Fitting a minibinder to a cupin domain

How does a small helical protein grip a surface of loops and strands that mixes greasy side chains, charges and exposed backbone? This site on a cupin domain-containing protein poses that problem: valines and prolines can be covered, but polar groups beside them need partners if they lose their water. The structures and binding effects described here, however plausible, are computed predictions rather than measurements.

Target sequence: MSNTTPISFQELPSRQTVPGMTGRFIHGEQHTLAYWEAEAGTVLPVHQHPHEQMTYVLSGTLEMELNGVKHTLQAHDVVVIPPHTPHGGYAVTACRLIDSFAPVREDYK

Starting binder sequence: GPNPDFANPELAALFYRLRELMRKVHAGELTPAVRKELHGLAKKLYPAVKKARDENEKTYSKGSIIILDAYLRWFKEQIKKYA

In silico complex, binder last:
Amino acid sequence: MSNTTPISFQELPSRQTVPGMTGRFIHGEQHTLAYWEAEAGTVLPVHQHPHEQMTYVLSGTLEMELNGVKHTLQAHDVVVIPPHTPHGGYAVTACRLIDSFAPVREDYK
Amino acid sequence: GPNPDFANPELAALFYRLRELMRKVHAGELTPAVRKELHGLAKKLYPAVKKARDENEKTYSKGSIIILDAYLRWFKEQIKKYA
């Protein structure tokens, strides 16, 4: 992949995680970015993975559970989720989110 | 590996109803009727999602399987909580 050619997320295939939540993914050599759209009321059950994750809220209100502690995230809030950290979410409103992962999410390729 | 395609209209409808119920729960409207319906939805969703997960374990991406397993755990919690 030529890493110097810009790509729009809107040109990438959307993938439905569950009804009401879709993601678009781009993989570099060391990172994955995911652009998510979640409809209001979407539950993102608690799970974990070895990748460090950062979640950036582009728009909306996201309730996020991290290690059993609930946080309310608004537009432009960012959270770092360390490797192997249980986390889940609930879209209080419709949300647009960016997740970054390191290393690459090979498990989504 | 492919991700789940929730093109099954019946399964998709159950997830849409779940979202509407969860909006009521988060708004503080956890009435006996809402509790009963959430319990019933979880009891329907668990076997349907488990079937899809088990039939496609080697086909779906590992990332998708992690999320489906998280949903299965969550459905069991709702079944127990609102029994």

The 83-residue binder meets the site with its opening loop and its first and third helices. Each step makes substitutions in the current lead, initially this starting binder.

Is the Asn3Gln, Phe6Tyr and Asn8Glu variant affinity-enhancing, affinity-reducing or neutral? Strongly affinity-reducing, by prediction. In the opening loop, Asn3 rests against target Arg15 and Phe6 covers target Thr17, Val18 and Pro19, while Asn8 has no steady partner. The variant cannot be placed reliably, so contacts offer no explanation.

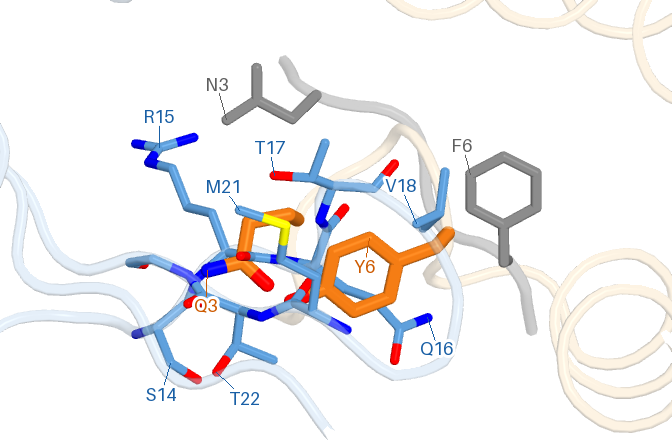
Phe6Tyr and Asn3Gln are overlaid on the earlier pose near target Arg15 to Val18, with old side chains gray, new ones orange and target residues blue. Dashes in these pictures mark polar contacts in a single prediction; the discussion ignores those that don't recur across predictions.

In which direction do Asn3Gln and Ile66Asn push binding? Upward, in the prediction. Gln3 adds a hydrogen bond to target Arg15. In the third helix, position 66 trades packing against target His47 for a hydrogen bond to the target's Gln48 backbone. Either amide may be responsible, and both enter the current lead.

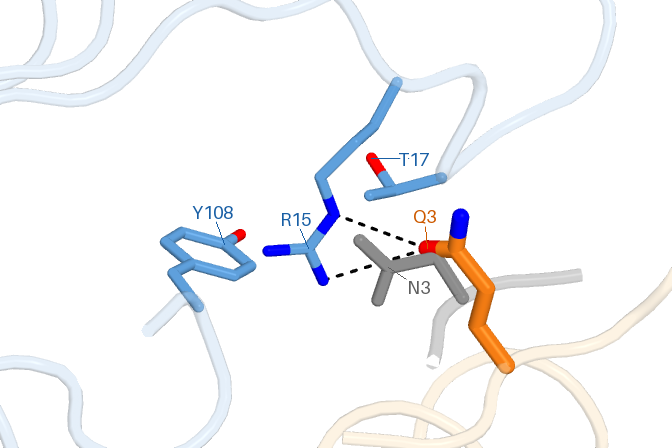
Asn3Gln is shown with target Arg15, Thr17 and Tyr108.

With Phe6Tyr, Ile67Trp and Tyr71Phe, is binding increased, decreased or unchanged? Predicted binding is about unchanged, so the current lead stays. Tyr6 adds contact with target Gln16 and Val18, and Trp67 spreads beyond target His47 onto Val18, Leu44 and Pro45. Phe71, lacking a hydroxyl, loses the hydrogen bond to the target's Val43 backbone. Gains and losses may cancel.

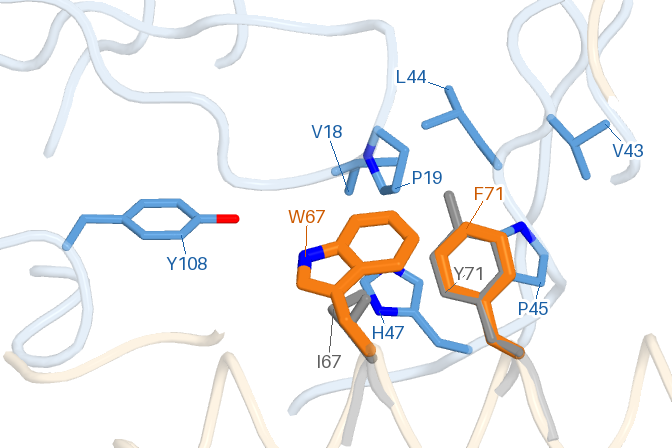
Tyr71Phe and Ile67Trp are shown with target Val18, Val43, Pro45 and His47.

Do Gln3Glu and Tyr71Gly improve complementarity? No, modelled binding is about the same, and neither is kept. Glu3 forms a salt bridge with target Arg15, while Gly71 gives up the ring's packing and hydrogen bond, merely grazing target Pro45. The charge pair might compensate, but the contacts leave this tolerance largely unexplained.

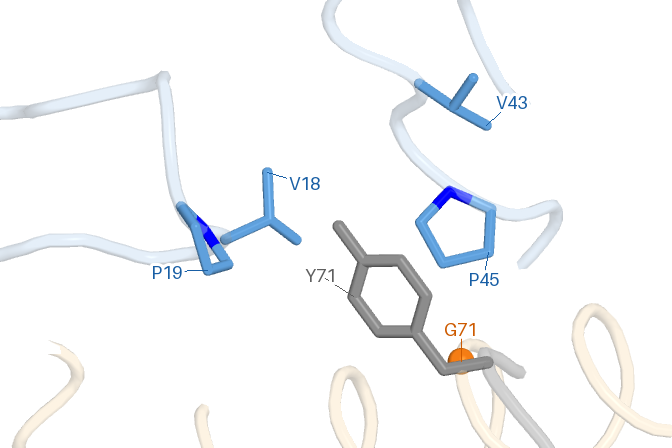
Tyr71Gly is shown with target Val18, Pro19, Val43 and Pro45.

Plainly, do Phe6Ala, Phe15Asp and Met22Arg help or harm? They harm predicted binding greatly. Phe6 and Phe15 lie against target Pro19, and Met22 against target Val43; afterwards, no dependable pose emerges. Shrinking one nonpolar side chain and charging the other two probably strips this patch of its cover.

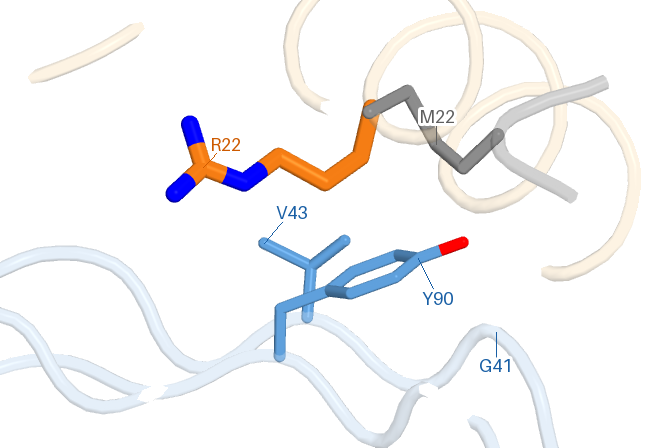
Met22Arg is shown with target Gly41, Val43 and Tyr90.

True or false: Phe6Tyr, Ala7Ser and Asn8Glu strengthen binding? True, predicted binding improves, and this becomes the current lead. Where Phe6 touches target Thr17 and Pro19, Tyr6 also reaches Gln16 and Val18. Binder positions 7 and 8 remain without steady partners. Broader loop coverage may help, yet Tyr6 and Glu8 also appear in the poor first step, so context seems to matter.

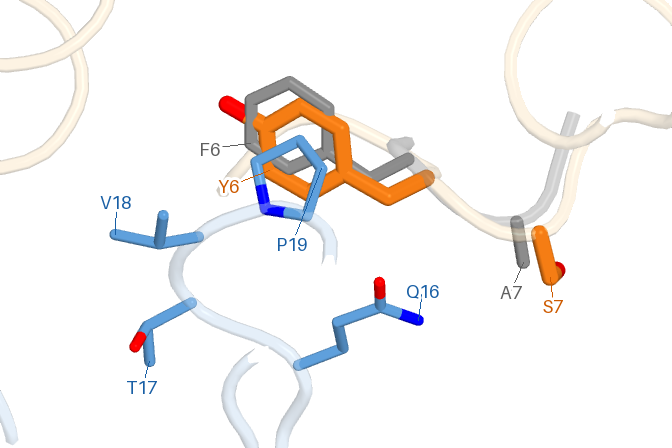
Phe6Tyr and Ala7Ser are shown with target Gln16 to Pro19.

Do Tyr6Ala, Arg19Pro and Ala70Glu enhance affinity, reduce it or leave it alone? They sharply reduce computed affinity, leaving no trustworthy pose. The tyrosine ring disappears, as does the arginine that pairs with target Glu39. Proline may also distort the first helix, and Glu70 puts charge where alanine meets target Pro45.

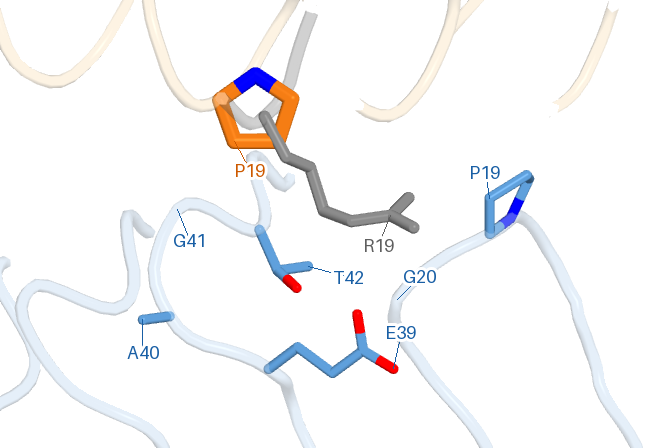
Arg19Pro is shown with target Gly20, Glu39, Gly41 and Thr42.

Which way do Ala70Val and Trp74Met move binding? Steeply downward, as modelled. Val70 adds target His47 to its Pro45 contact, and Met74 touches target Val43 and Pro45 just as tryptophan does. Binder Gly1, however, loses its backbone hydrogen bonds to target Asp107 and Lys109. Branched valine may unsettle the helix, or methionine may cover the patch less well.

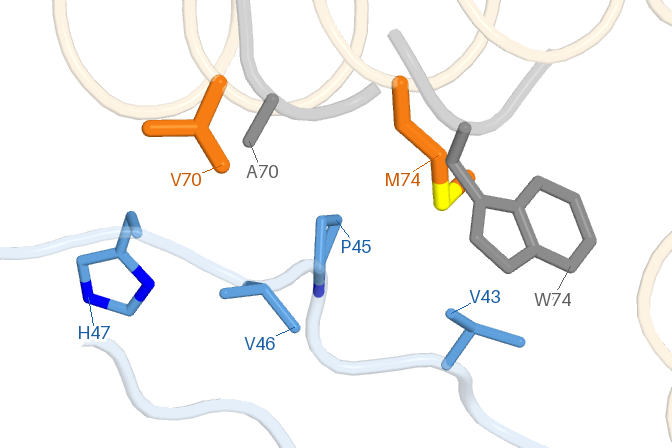
Ala70Val and Trp74Met are shown with target Val43, Pro45 and His47.

Do Ala42Val, Pro47Val and Glu55Asp leave binding increased, decreased or unchanged? Greatly decreased, by prediction. None of these second-helix positions steadily touches the target in the current lead, yet the variant finds no reliable placement. Contacts cannot explain this; a disturbed binder fold is one possibility.

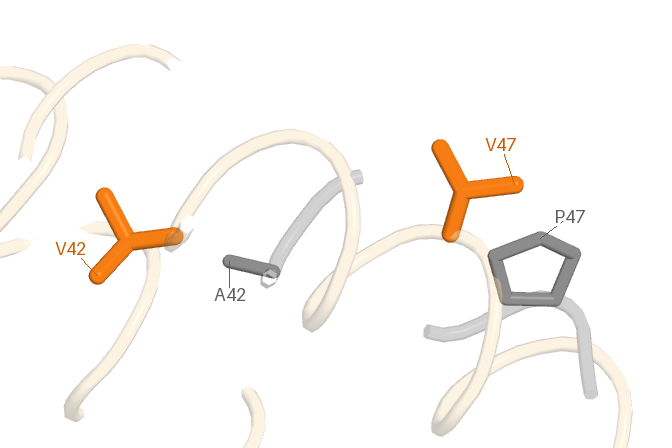
Ala42Val and Pro47Val are shown with no target residue close enough to draw.

Do Glu37Asp, Ala52Leu and Asn66Ile improve the fit? No, expected binding worsens greatly, and the pose becomes uncertain. Isoleucine cannot make Asn66's side-chain hydrogen bond to the target's Gln48 backbone. That loss may contribute, though the two second-helix substitutions, at positions without steady target contact, could act through the fold.

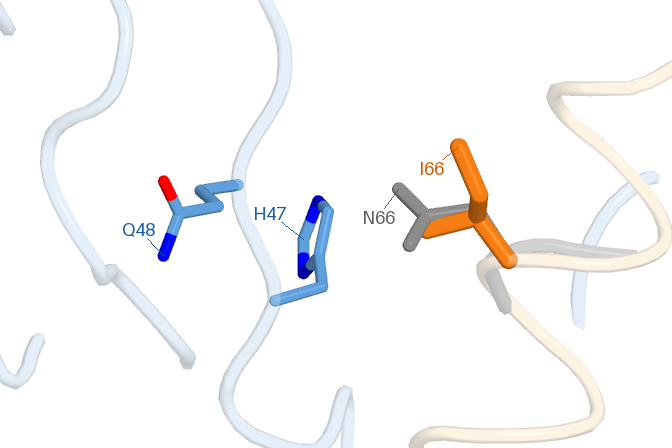
Asn66Ile is overlaid on the earlier pose beside target His47 and Gln48.

Are Tyr6Thr, Ile67Leu and Trp74Ile a help or a harm? A large harm to predicted binding. Of the target loop, Thr6 retains only Pro19. Leu67 merely brushes target His47 and nearby residues, and Ile74 loses target Val43 while keeping Pro45. Smaller side chains probably cannot span what the aromatic rings cover.

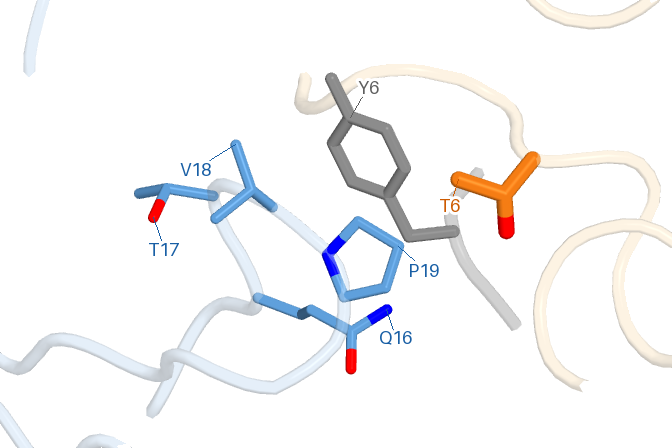
Tyr6Thr is shown with target Gln16 to Pro19.

True or false: Phe15Leu, Met22Val and Arg23Leu tighten binding? False; modelled binding gets weaker. Leu15 still meets target Pro19, and Leu23 target Ala40 and Gly41. Val22 lies against target Val43 and Tyr90 but lacks Met22's backbone hydrogen bond to that tyrosine, suggesting that the first helix sits less well.

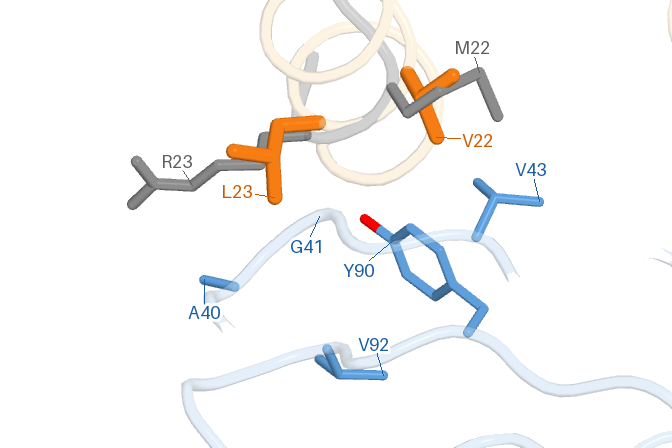
Arg23Leu and Met22Val are shown with target Ala40, Gly41, Val43 and Tyr90.

Is the Gln3Asn, Met22Trp and Ala70Ile variant enhancing, reducing or neutral for affinity? Strongly reducing, as computed. The shorter Asn3 loses hydrogen bonds to target Arg15 and Gln16, and Trp22 loses the one to target Tyr90. Ile70 reaches beyond target Pro45 to His47. Added bulk seems a poor exchange for these polar links.

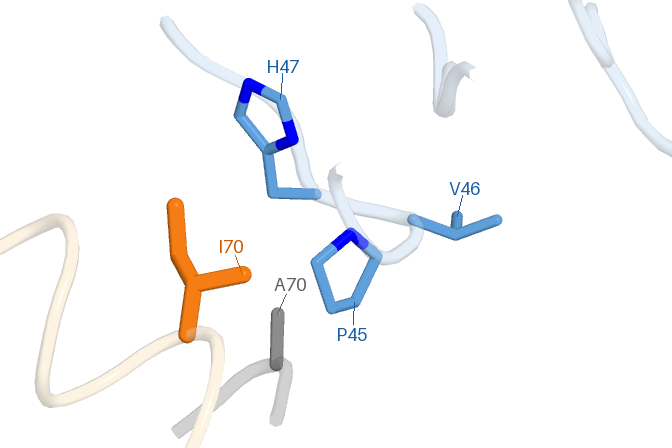
Ala70Ile is shown with target Pro45, Val46 and His47.

In which direction do Arg19Ala, Arg23Glu and Arg73Ala send binding? Far downward, in the prediction. Ala19 loses the salt bridge to target Glu39, and Ala73 the hydrogen bond to the target's Val46 backbone. The binder shifts, with Glu23 leaving target Ala40 and Gly41 for a backbone hydrogen bond to Tyr90. The long, positive side chains probably help fix the pose.

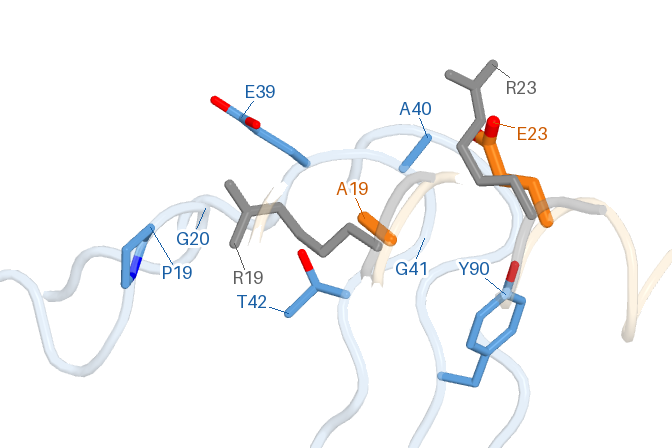
Arg19Ala and Arg23Glu are shown with target Glu39, Ala40, Gly41 and Tyr90.

After Tyr16Lys, Glu55Asp and Lys62Pro, is binding increased, decreased or unchanged? Predicted binding is increased, and all three join the current lead. None of these positions holds a steady target contact before or after, so contacts do not explain the gain. Proline might stiffen the start of the third helix, but its effect is not isolated.

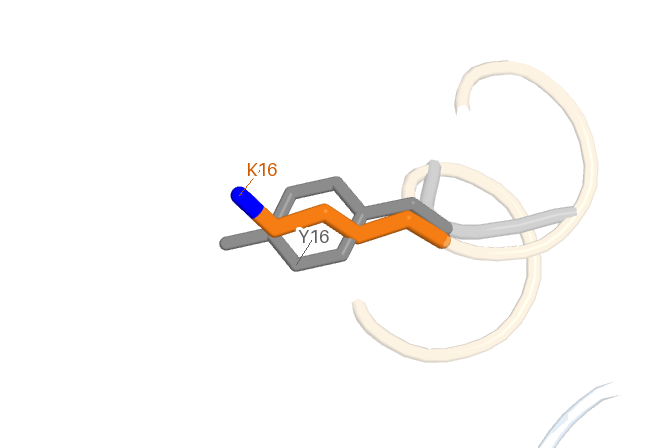
Tyr16Lys is shown with no target residue close enough to draw.

Do Gln3Asp and Arg19Tyr make the surfaces more complementary? No, computed binding worsens. Asp3 gains a salt bridge to target Arg15 but loses the hydrogen bond to the target's Gln16 backbone. Tyr19 hydrogen-bonds to the backbones of target Pro19 and Val43 but gives up the Glu39 salt bridge. The new links apparently do not repay the losses.

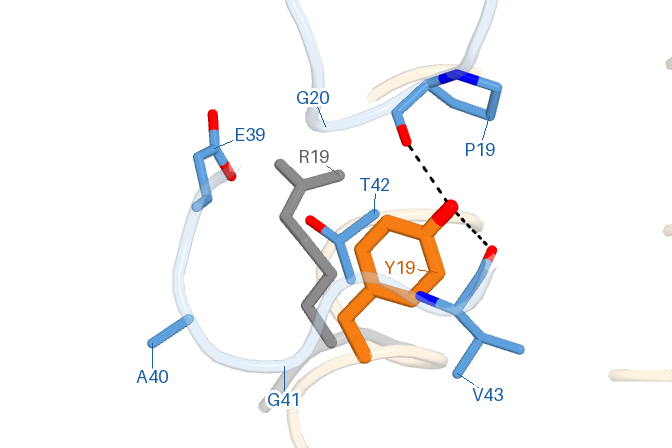
Arg19Tyr is shown with target Pro19, Glu39 and Val43.

Put simply, do Ser7Gly, Glu8Gly and Asn66Asp help or harm? They harm expected binding. Position 7 still just skims target Gln16 and position 8 stays free, but Asp66 loses the hydrogen bond to the target's Gln48 backbone. Aspartate lacks asparagine's donor group, which may explain this, and paired glycines may loosen the opening loop.

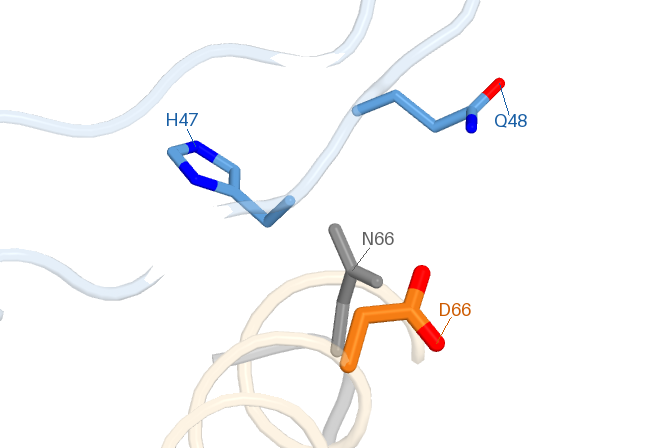
Asn66Asp is shown with target His47 and Gln48.

True or false: Gly1Asn and Ala70Ile strengthen binding? False; predicted binding weakens. Asn1 still hydrogen-bonds to the target's Lys109 backbone, and Ile70 adds target His47 to Pro45. Meanwhile, binder Gln3 and Asn66 lose their bonds to target backbone, perhaps because the larger residue at 70 props the surfaces apart.

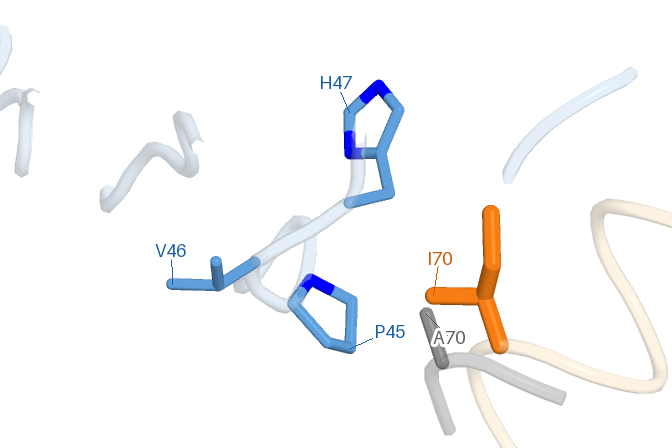
Ala70Ile is shown beside target Pro45, Val46 and His47.

Are Phe15Asp and Asn66Tyr together affinity-enhancing, affinity-reducing or neutral? Strongly affinity-reducing in the model, with no credible pose. Aspartate puts charge where Phe15 covers target Pro19, and tyrosine may be too large to replace Asn66 against the target's Gln48 backbone. Either could be responsible.

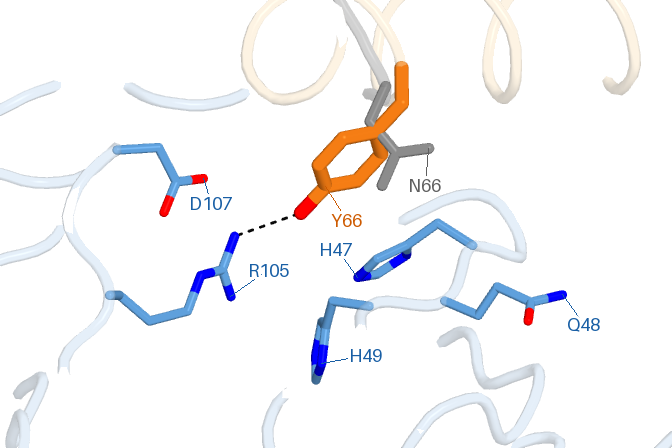
Asn66Tyr is shown with target His47, Gln48, His49, Arg105 and Asp107.

The best design overall carries Asn3Gln, Phe6Tyr, Ala7Ser, Asn8Glu, Tyr16Lys, Glu55Asp, Lys62Pro and Ile66Asn. It is predicted to bind far better than the start, with a confidently modelled interface.

Final binder sequence: GPQPDYSEPELAALFKRLRELMRKVHAGELTPAVRKELHGLAKKLYPAVKKARDDNEKTYSPGSINILDAYLRWFKEQIKKYA

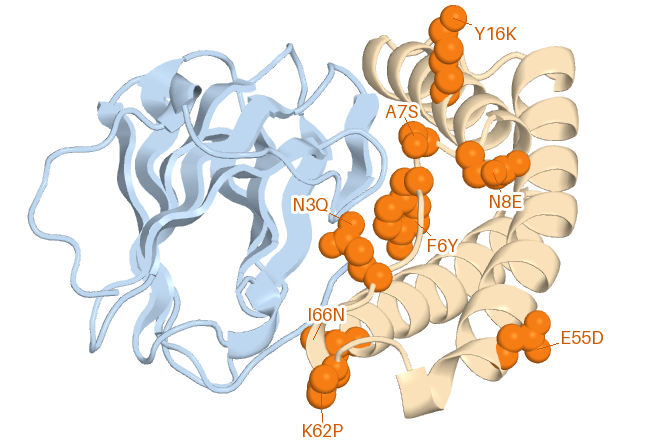
The final complex shows the target in pale blue and the binder in pale orange, with side chains that differ from the start as orange spheres.

What does this target want from a binder? The predictions favor broad aromatic or nonpolar cover over its valines and prolines: binder Tyr6 and Phe15 around target Pro19, Met22 on target Val43, and Trp74 across target Val43 and Pro45. Binder Tyr71 spans both patches, though two variants replace it without net cost. Around this core, they favor polar partners: Gln3, Asn66 and Arg73 for the backbones of target Gln16, Gln48 and Val46 respectively, and Arg19 for the charge of target Glu39. Binder His26 also hydrogen-bonds to target Glu63, but its importance is untested.

The predictions also favor keeping binder position 70 small, since every variant replacing that alanine fares worse. They argue against small residues at 6, charge at 15 or 22, and losing the ring at 74, the arginine at 19 or the amide at 66. Because the substitutions come in groups, these preferences are inferences, and positions away from the interface can matter too.